# Changes to an antibody Fv directed at an mRNA interferase

The target is an mRNA interferase, with the sequence: MPVKRGNLFWVNLNPTRGSEQAGRRPVLVIQNDIGNEIASTVIIAPLTTKSFSKEYPTNVNLPKSVSSLKSDSTILLSQIRTIDKRRLEKKIGHLPQVYLEKVNEAIKISLALS

The starting Fv, numbered sequentially along each chain: VH: QVQLQQSGPEVVKPGASVKMSCKASGYTFTKYYIHWVRQKPGQGLDWIGYIDPEDGVTDYDEKFKGKATLTSDTSTSTAYMELSSLRSEDTAVYYCARADTKGPSDYRFAYWGQGTLVTVSS VL: DIVMTQSPDSLAVSLGERVTMNCKSSQSLYSTTNKKNYLAWYQQKPGQSPKLLIYWASTRASGVPDRFSGSGSGTDFTLTISSVQAEDVAVYYCQQSYGPITFGGGTKLEIK

A model of the two together, with the target as the first chain:
Amino acid sequence: MPVKRGNLFWVNLNPTRGSEQAGRRPVLVIQNDIGNEIASTVIIAPLTTKSFSKEYPTNVNLPKSVSSLKSDSTILLSQIRTIDKRRLEKKIGHLPQVYLEKVNEAIKISLALS
Amino acid sequence: QVQLQQSGPEVVKPGASVKMSCKASGYTFTKYYIHWVRQKPGQGLDWIGYIDPEDGVTDYDEKFKGKATLTSDTSTSTAYMELSSLRSEDTAVYYCARADTKGPSDYRFAYWGQGTLVTVSS
Amino acid sequence: DIVMTQSPDSLAVSLGERVTMNCKSSQSLYSTTNKKNYLAWYQQKPGQSPKLLIYWASTRASGVPDRFSGSGSGTDFTLTISSVQAEDVAVYYCQQSYGPITFGGGTKLEIK
Repeated sequence: MPVKRGNLFWVNLNPTRGSEQAGRRPVLVIQNDIGNEIASTVIIAPLTTKSFSKEYPTNVNLPKSVSSLKSDSTILLSQIRTIDKRRLEKKIGHLPQVYLEKVNEAIKISLALS
Repeated sequence: QVQLQQSGPEVVKPGASVKMSCKASGYTFTKYYIHWVRQKPGQGLDWIGYIDPEDGVTDYDEKFKGKATLTSDTSTSTAYMELSSLRSEDTAVYYCARADTKGPSDYRFAYWGQGTLVTVSS
Repeated sequence: DIVMTQSPDSLAVSLGERVTMNCKSSQSLYSTTNKKNYLAWYQQKPGQSPKLLIYWASTRASGVPDRFSGSGSGTDFTLTISSVQAEDVAVYYCQQSYGPITFGGGTKLEIK
């Protein structure tokens, strides 16, 4: 199954520790495509349907009309994680570039990059 | 030589469904998405959606969700679009197109089918 | 949705004239990551399928004559034909792929 940066996949994130996002949920692939082709692992950010009362600079809102999911979602760039590619289940779709630009900015903030 | 050959014109009544085809040749069918675009008579272009023939994943513009269904058959290198519950305003030419690049970004459509005219009349 | 507005709706020019037509997007099409504008131009001659002319706002597609050029950035883009020929009679469409794909309404070019 091909894996590209910007793909959304269903994954099972169990087991997890502490405040990490857990359960079966959508994730966004944020790893570069050289790594996606070569490595056995992939770097992802999880999605949640949880509502947030404040705007967090590491969160990216994703309308259901763009994601092909049942509900509006939020991408959590505060919970970047490496997983084995075999944990990737069904591919959901791909993000448009406008959302990948927002994700890029949220990654920079999350990792203190300029 | 990349070619996209579409099925012939259709004349149908309101309420009917139609399924049209786009047969690809001259390249590895599973390596590129097939996009679909509508052009109503005398009007511009509307993107409908795409299918990835490798895994069958689809995406649709919001106004075509529930109207269009995209499928493909890798054994015949053919993409299909089914339009349901047709009305007179669905009368249009429907194109299939392939981007010049693999994958989901930078959709520049370098290759187009000749179009399928669908006429919905009572 | 990113709305694409083309102007003028139509124009008529003499053979050999320089023609410009405009495309405006409701939001910027410029990627700061990739340093590219996600804007393409298509030519559609009567009775034919669209043909890709320009991508990334200013890059000519393979086989496109050098009299066609694209320019602009952000929200404002221009297609220029430096010396119009009879075969250039067509409708020209801009298209963005920065967000979910949308096309402009088209500019019809005629020879007077």

None of these binders has been made or tested, and all structures and effects on binding are predictions.

## Light Y38W

Light Y38, in CDR-L1, lies against target Q97 and forms a hydrogen bond with it. With tryptophan in its place, the design ranks far worse than the starting Fv, which remains the incumbent, or best design so far. The complex can no longer be modelled with confidence, so no new contacts can be assigned. The larger indole ring may simply not fit beside Q97.

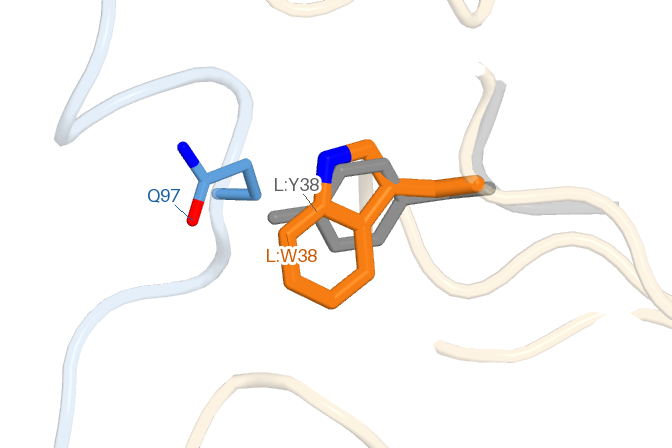
Light Y38W beside target Q97, with the old side chain in gray, the new one in orange and the target in blue. Each close-up shows one of several predicted models, with close polar atoms joined by dashes; only those that persist from model to model count as bonds in the text.

## Heavy V57T + light P100F

Heavy V57, in CDR-H2, rests against target K91, and light P100, in CDR-L3, touches target P96. Changing both is predicted to boost binding, and this design becomes the incumbent.

Heavy T57 meets K91 much as the valine did. Light F100 keeps the P96 contact and also reaches target S65 and V66. An aromatic ring covering proline and valine is a plausible source of the gain, although neither change is tried alone and the credit cannot be divided.

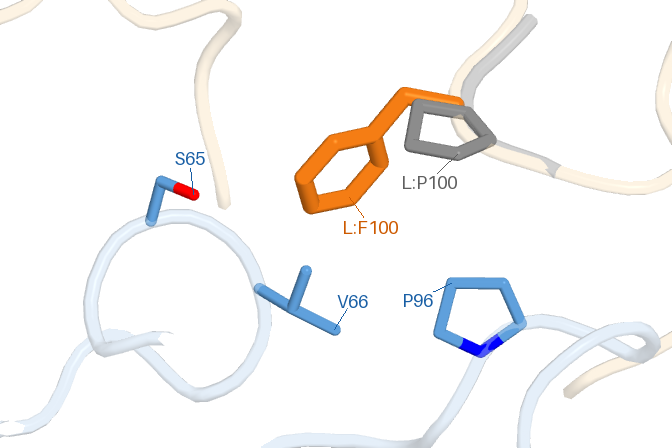
Light P100F with target S65, V66 and P96.

## Heavy D59I

Heavy D59, in CDR-H2, accepts a hydrogen bond from target S68. The isoleucine design ranks better and takes over as the incumbent.

The hydrogen bond is gone, and I59 only grazes target S68, I92 and G93. Such slight contacts do not explain the gain well. One possibility is that a carboxylate pays more to shed its water here than the hydrogen bond returns, a cost that a nonpolar side chain avoids.

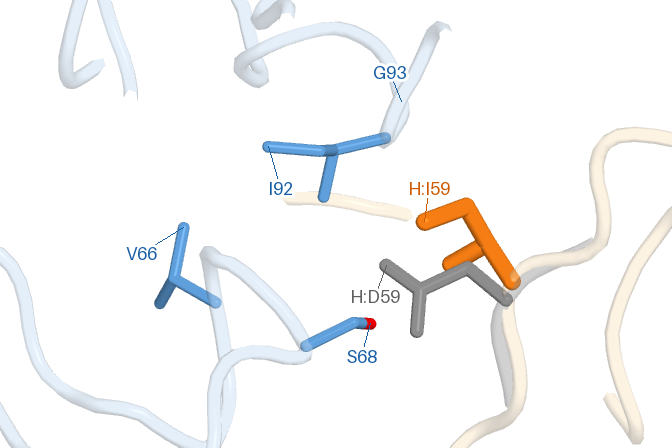
Heavy D59I with target V66, S68, I92 and G93.

## Light Y38E + Y98F

In the incumbent, light Y38 leans on target Q97. Light Y98, in CDR-L3, makes backbone-to-backbone hydrogen bonds with target Q97 and V98 and lies against both, as well as E101. The pair of changes is predicted to diminish binding severely and is dropped.

F98 preserves the tyrosine's contacts, whereas E38 finds no stable partner. New hydrogen bonds, from light S31 to Q97 and from the backbone of light T32 and T33 to E101, do not compensate. Suspicion falls on the glutamate, which gives up the packing on Q97 and brings a negative charge toward a helix that already carries E101.

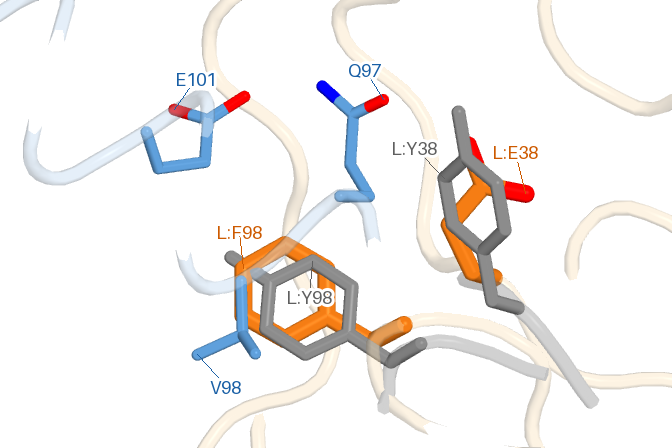
Light Y38E and Y98F with target Q97, V98 and E101.

## Light Y98F

This design removes only the hydroxyl of light Y98, the residue lying along target Q97, V98 and E101. It ranks about level with the incumbent and is not adopted.

The backbone hydrogen bonds and the packing persist, and the backbone of light T32 gains a hydrogen bond to E101. The hydroxyl therefore seems dispensable, which points to Y38E as the cause of the preceding loss.

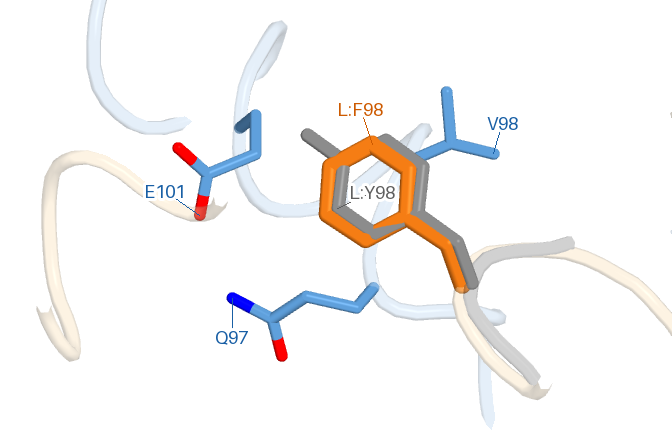
Light Y98F with target Q97, V98 and E101.

## Heavy D52E

Heavy D52, in CDR-H2, forms a salt bridge with target K91. Lengthening it to glutamate is predicted to boost binding, and the design becomes the incumbent.

E52 makes the same salt bridge and acquires no new partner, so the contacts alone do not account for the improvement. The extra methylene may let the carboxylate meet the lysine with less strain.

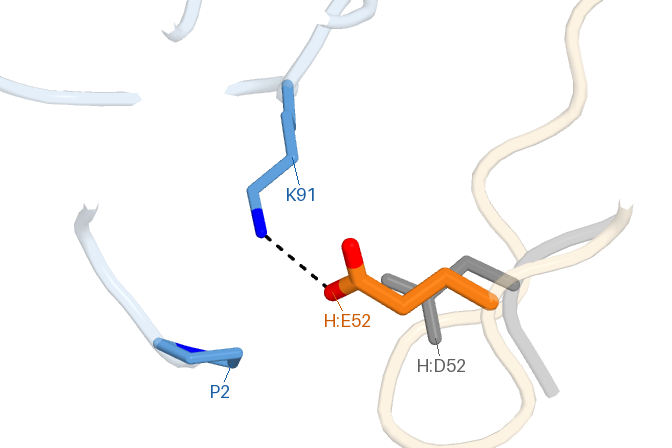
Heavy D52E with target P2 and K91.

## Heavy D55I

Heavy D55, in the same loop, also pairs with target K91 and touches target M1. With isoleucine here the design ranks worse, and the aspartate stays.

I55 lies against K91 but cannot form a salt bridge. The M1 contact disappears, and heavy T57 loses its own contact with K91. The cause could be the missing charge, or a branched nonpolar group crowding the lysine and its neighbours.

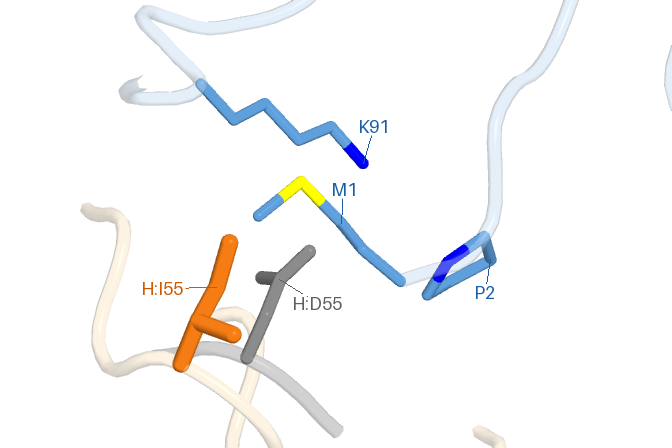
Heavy D55I with target M1, P2 and K91.

## Light Y98F with heavy E52 in place

Light Y98, still set against target Q97, V98 and E101, is changed to phenylalanine in the current incumbent. Predicted binding is essentially unchanged, and the tyrosine is kept. F98 again reproduces the packing and the backbone hydrogen bonds, as expected if the ring and main chain do the work.

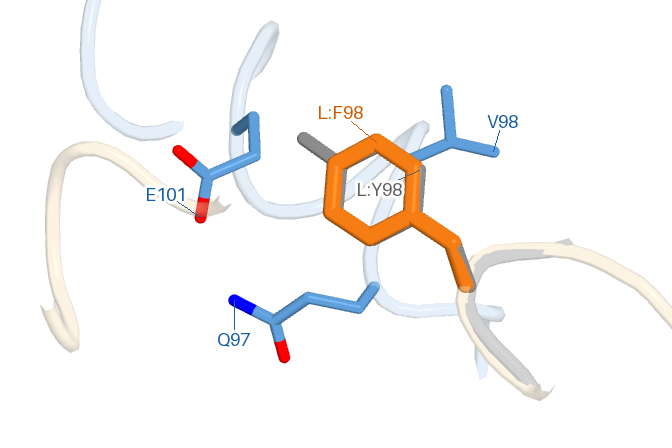
Light Y98F with target Q97, V98 and E101.

## Heavy P53T + light Y98F

Heavy P53, in CDR-H2, has no lasting contact with the target, while light Y98 adjoins target Q97, V98 and E101. Changed together, they give a design that ranks about the same as the incumbent and is set aside.

T53 makes no lasting contact either, and F98 behaves as before. A hydrogen bond appears between the backbone of heavy P104 and target H94, without evident benefit.

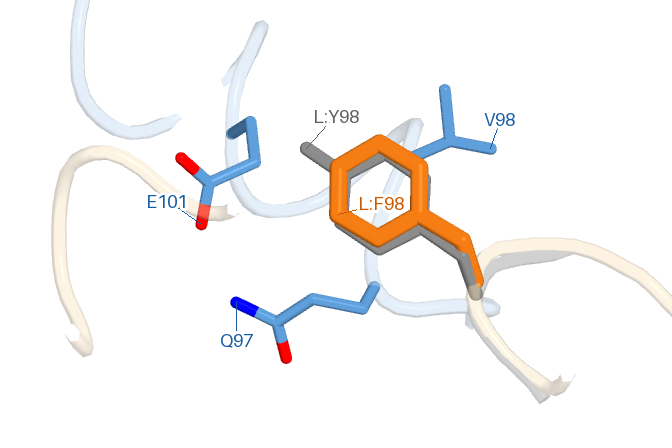
Light Y98F with target Q97, V98 and E101.

## Light T33S

Light T33, in CDR-L1, forms hydrogen bonds with target E101 and N104. Serine leaves predicted binding about where it was, and the incumbent stands.

S33 keeps the bond to E101 and loses the one to N104. The N104 bond probably contributes little, as is common when water can readily replace a polar partner.

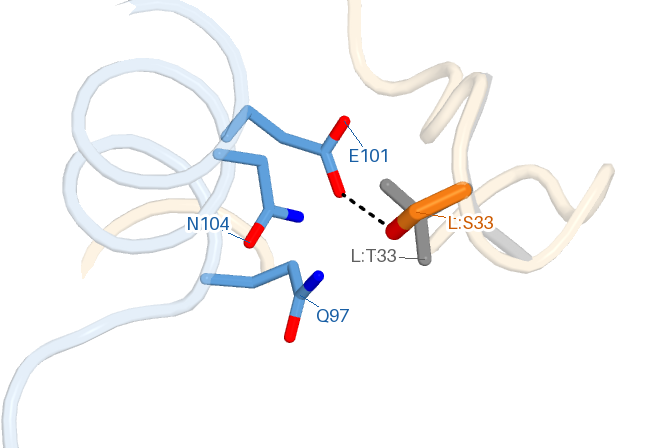
Light T33S with target Q97, E101 and N104.

## Light Y38L + Y98F

Light Y38 and Y98 both touch target Q97, and Y98 extends to V98 and E101. With leucine and phenylalanine at these positions, the design ranks alongside the incumbent without displacing it.

L38 still lies against Q97, and F98 keeps the usual contacts. Light T33 trades its hydrogen bond to target N104 for one to Q97. Taken with the tryptophan and glutamate designs, this suggests that position 38 needs an uncharged side chain of moderate size, which need not be aromatic.

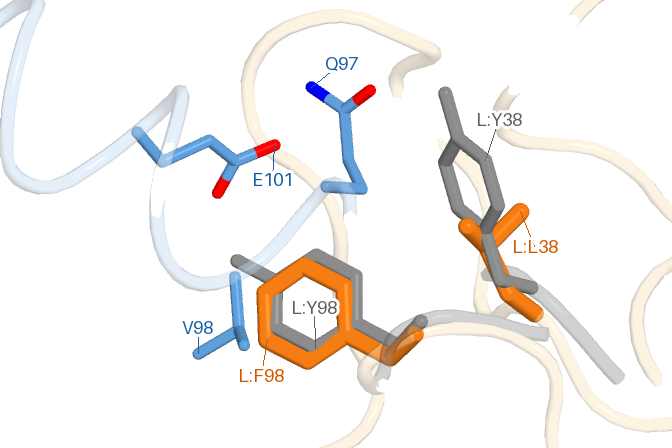
Light Y38L and Y98F with target Q97, V98 and E101.

## Heavy P53T

Heavy P53, which does not engage the target, is now changed alone. The ranking hardly moves, and the proline is retained. T53 also stays clear of the target, and the loop apparently does not need proline's rigidity to present its acidic neighbours.

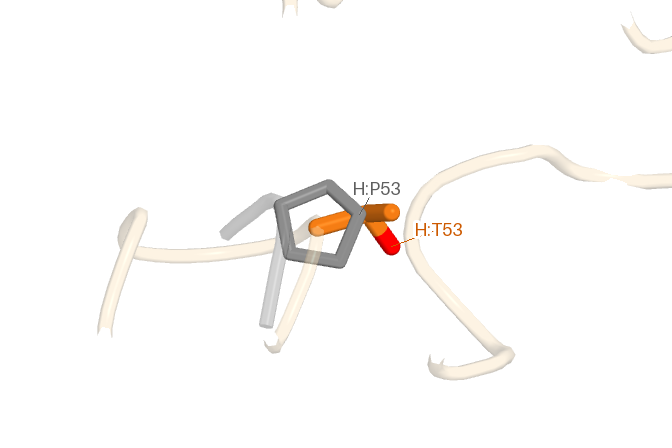
Heavy P53T, with no target residue near enough to be drawn.

## Heavy S105N + light S31T

Heavy S105, in CDR-H3, just brushes target H94, and light S31, in CDR-L1, donates a hydrogen bond to target E101. The two changes have little net effect on predicted binding and are not carried forward.

N105 forms hydrogen bonds with H94 and the backbone of target L95, and touches P96. Light T31 still meets E101 but without the hydrogen bond, and light T32 loses its bond to E101 too. A gain in one loop may offset a loss in the other, or both may be minor.

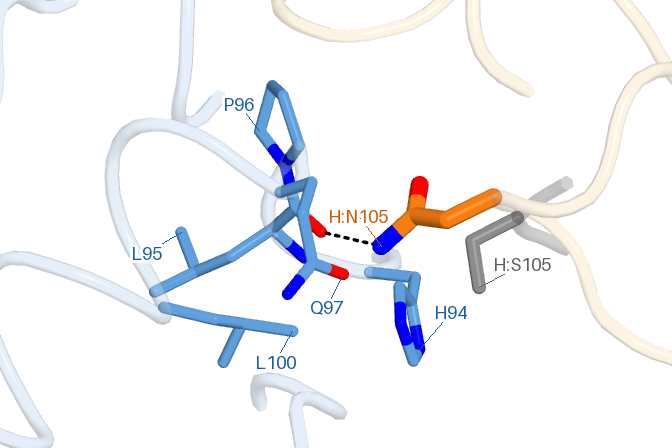
Heavy S105N with target H94, L95, P96, Q97 and L100.

## Heavy D55Y + S105L

Heavy D55 touches target M1 and forms a salt bridge with K91, while heavy S105 sits at the edge of target H94. Enlarging both is predicted to diminish binding, so the incumbent is kept.

Y55 spreads over M1, P2 and K91 and forms a hydrogen bond with the backbone of P2, but the salt bridge is lost. L105 meets target H94, P96 and L100, and light Y38 regains a hydrogen bond to Q97. A broader interface is thus no guarantee of a better rank. The earlier isoleucine result makes position 55 the likelier cause, though L105 cannot be cleared.

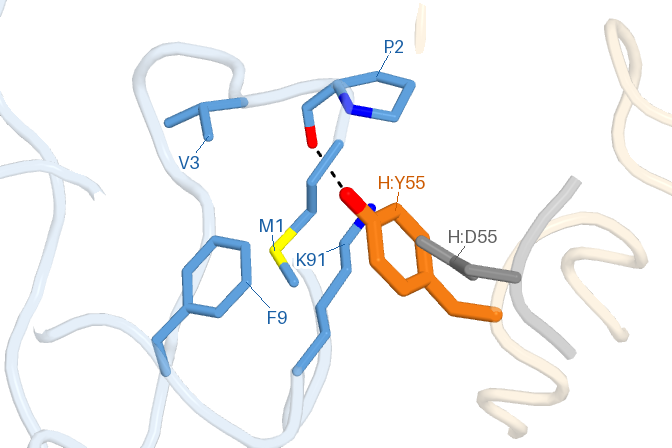
Heavy D55Y with target M1, P2, V3, F9 and K91.

## Heavy I59L + light F100M

In the incumbent, heavy I59 rests on target G93, and light F100 covers target V66 and P96. The design with leucine and methionine ranks about equally and is not taken up.

L59 shifts to target S67, and M100 holds V66 but not P96. Hydrogen bonds also form from the backbone of heavy T58 to target S68, and from heavy K65 to the backbone of target K64. Both positions seem to accept another nonpolar side chain, although the new bonds could be masking a loss of packing.

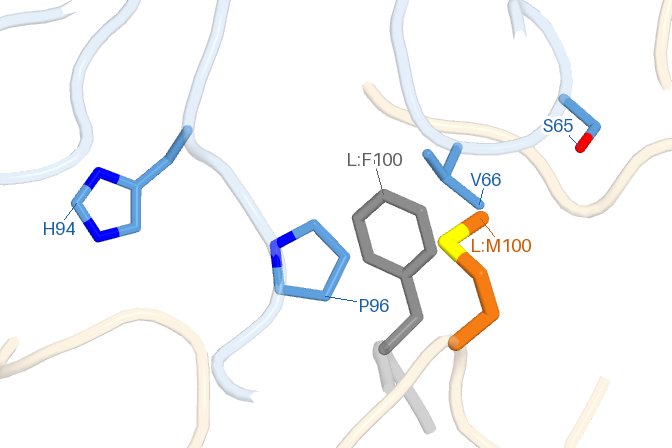
Light F100M with target S65, V66, H94 and P96.

## Heavy D55G

Glycine removes the side chain with which heavy D55 reaches target M1 and K91. Predicted binding is much the same, and the incumbent remains.

G55 has no persistent contact with the target, so this salt bridge appears dispensable, perhaps because heavy E52 already pairs with K91. Lost charge alone is then a poor explanation for the isoleucine and tyrosine designs. Bulk beside K91, or a loop shape that suits aspartate and glycine, fits all the variants better.

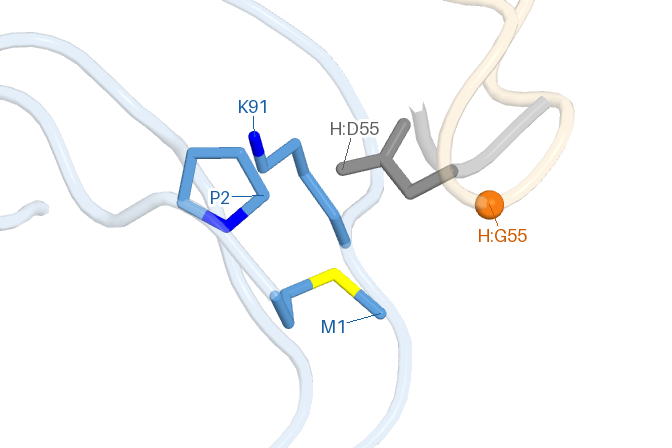
Heavy D55G with target M1, P2 and K91.

## The resulting design

The best design carries heavy D52E + V57T + D59I and light P100F. It ranks far better than the starting Fv, and its interface is predicted with confidence.

Its sequence is: VH: QVQLQQSGPEVVKPGASVKMSCKASGYTFTKYYIHWVRQKPGQGLDWIGYIEPEDGTTIYDEKFKGKATLTSDTSTSTAYMELSSLRSEDTAVYYCARADTKGPSDYRFAYWGQGTLVTVSS VL: DIVMTQSPDSLAVSLGERVTMNCKSSQSLYSTTNKKNYLAWYQQKPGQSPKLLIYWASTRASGVPDRFSGSGSGTDFTLTISSVQAEDVAVYYCQQSYGFITFGGGTKLEIK

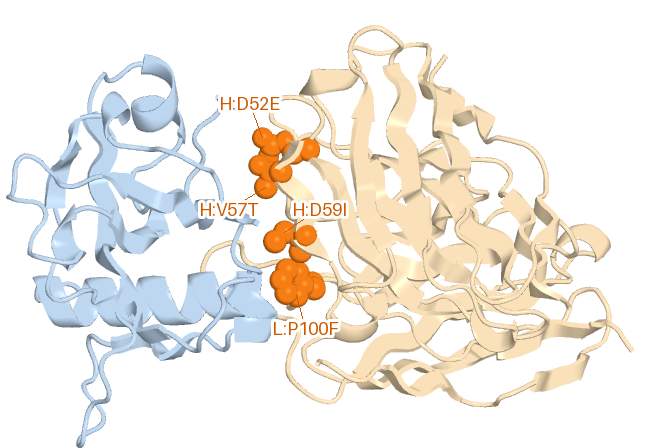
The whole final complex, with the target in pale blue, the binder in pale orange and the side chains that differ from the start as orange spheres.

## What this target wants from a binder

At target K91, the predictions favor an acidic partner at heavy 52, with glutamate ahead of aspartate. Heavy 55 can be aspartate or glycine, but bulky uncharged residues there are best avoided. Heavy 59, near target G93, does better with isoleucine than with aspartate, and leucine appears acceptable.

Around target V66 and P96, the favored designs have a large nonpolar residue at light 100, either phenylalanine or possibly methionine. The gain with phenylalanine is seen only together with heavy T57.

Along the target helix bearing Q97, V98 and E101, light 98 supplies backbone hydrogen bonds and a ring, for which tyrosine and phenylalanine serve equally. Light 31 to 33 offer small hydroxyl side chains to E101, and the bond to N104 seems optional. Light 38 appears the most sensitive position tried: tyrosine or leucine suits Q97, whereas tryptophan and glutamate accompany the largest predicted losses.

Overall, the predictions favor side chains whose size and charge match their surroundings, and extra contacts or hydrogen bonds do not by themselves improve a design.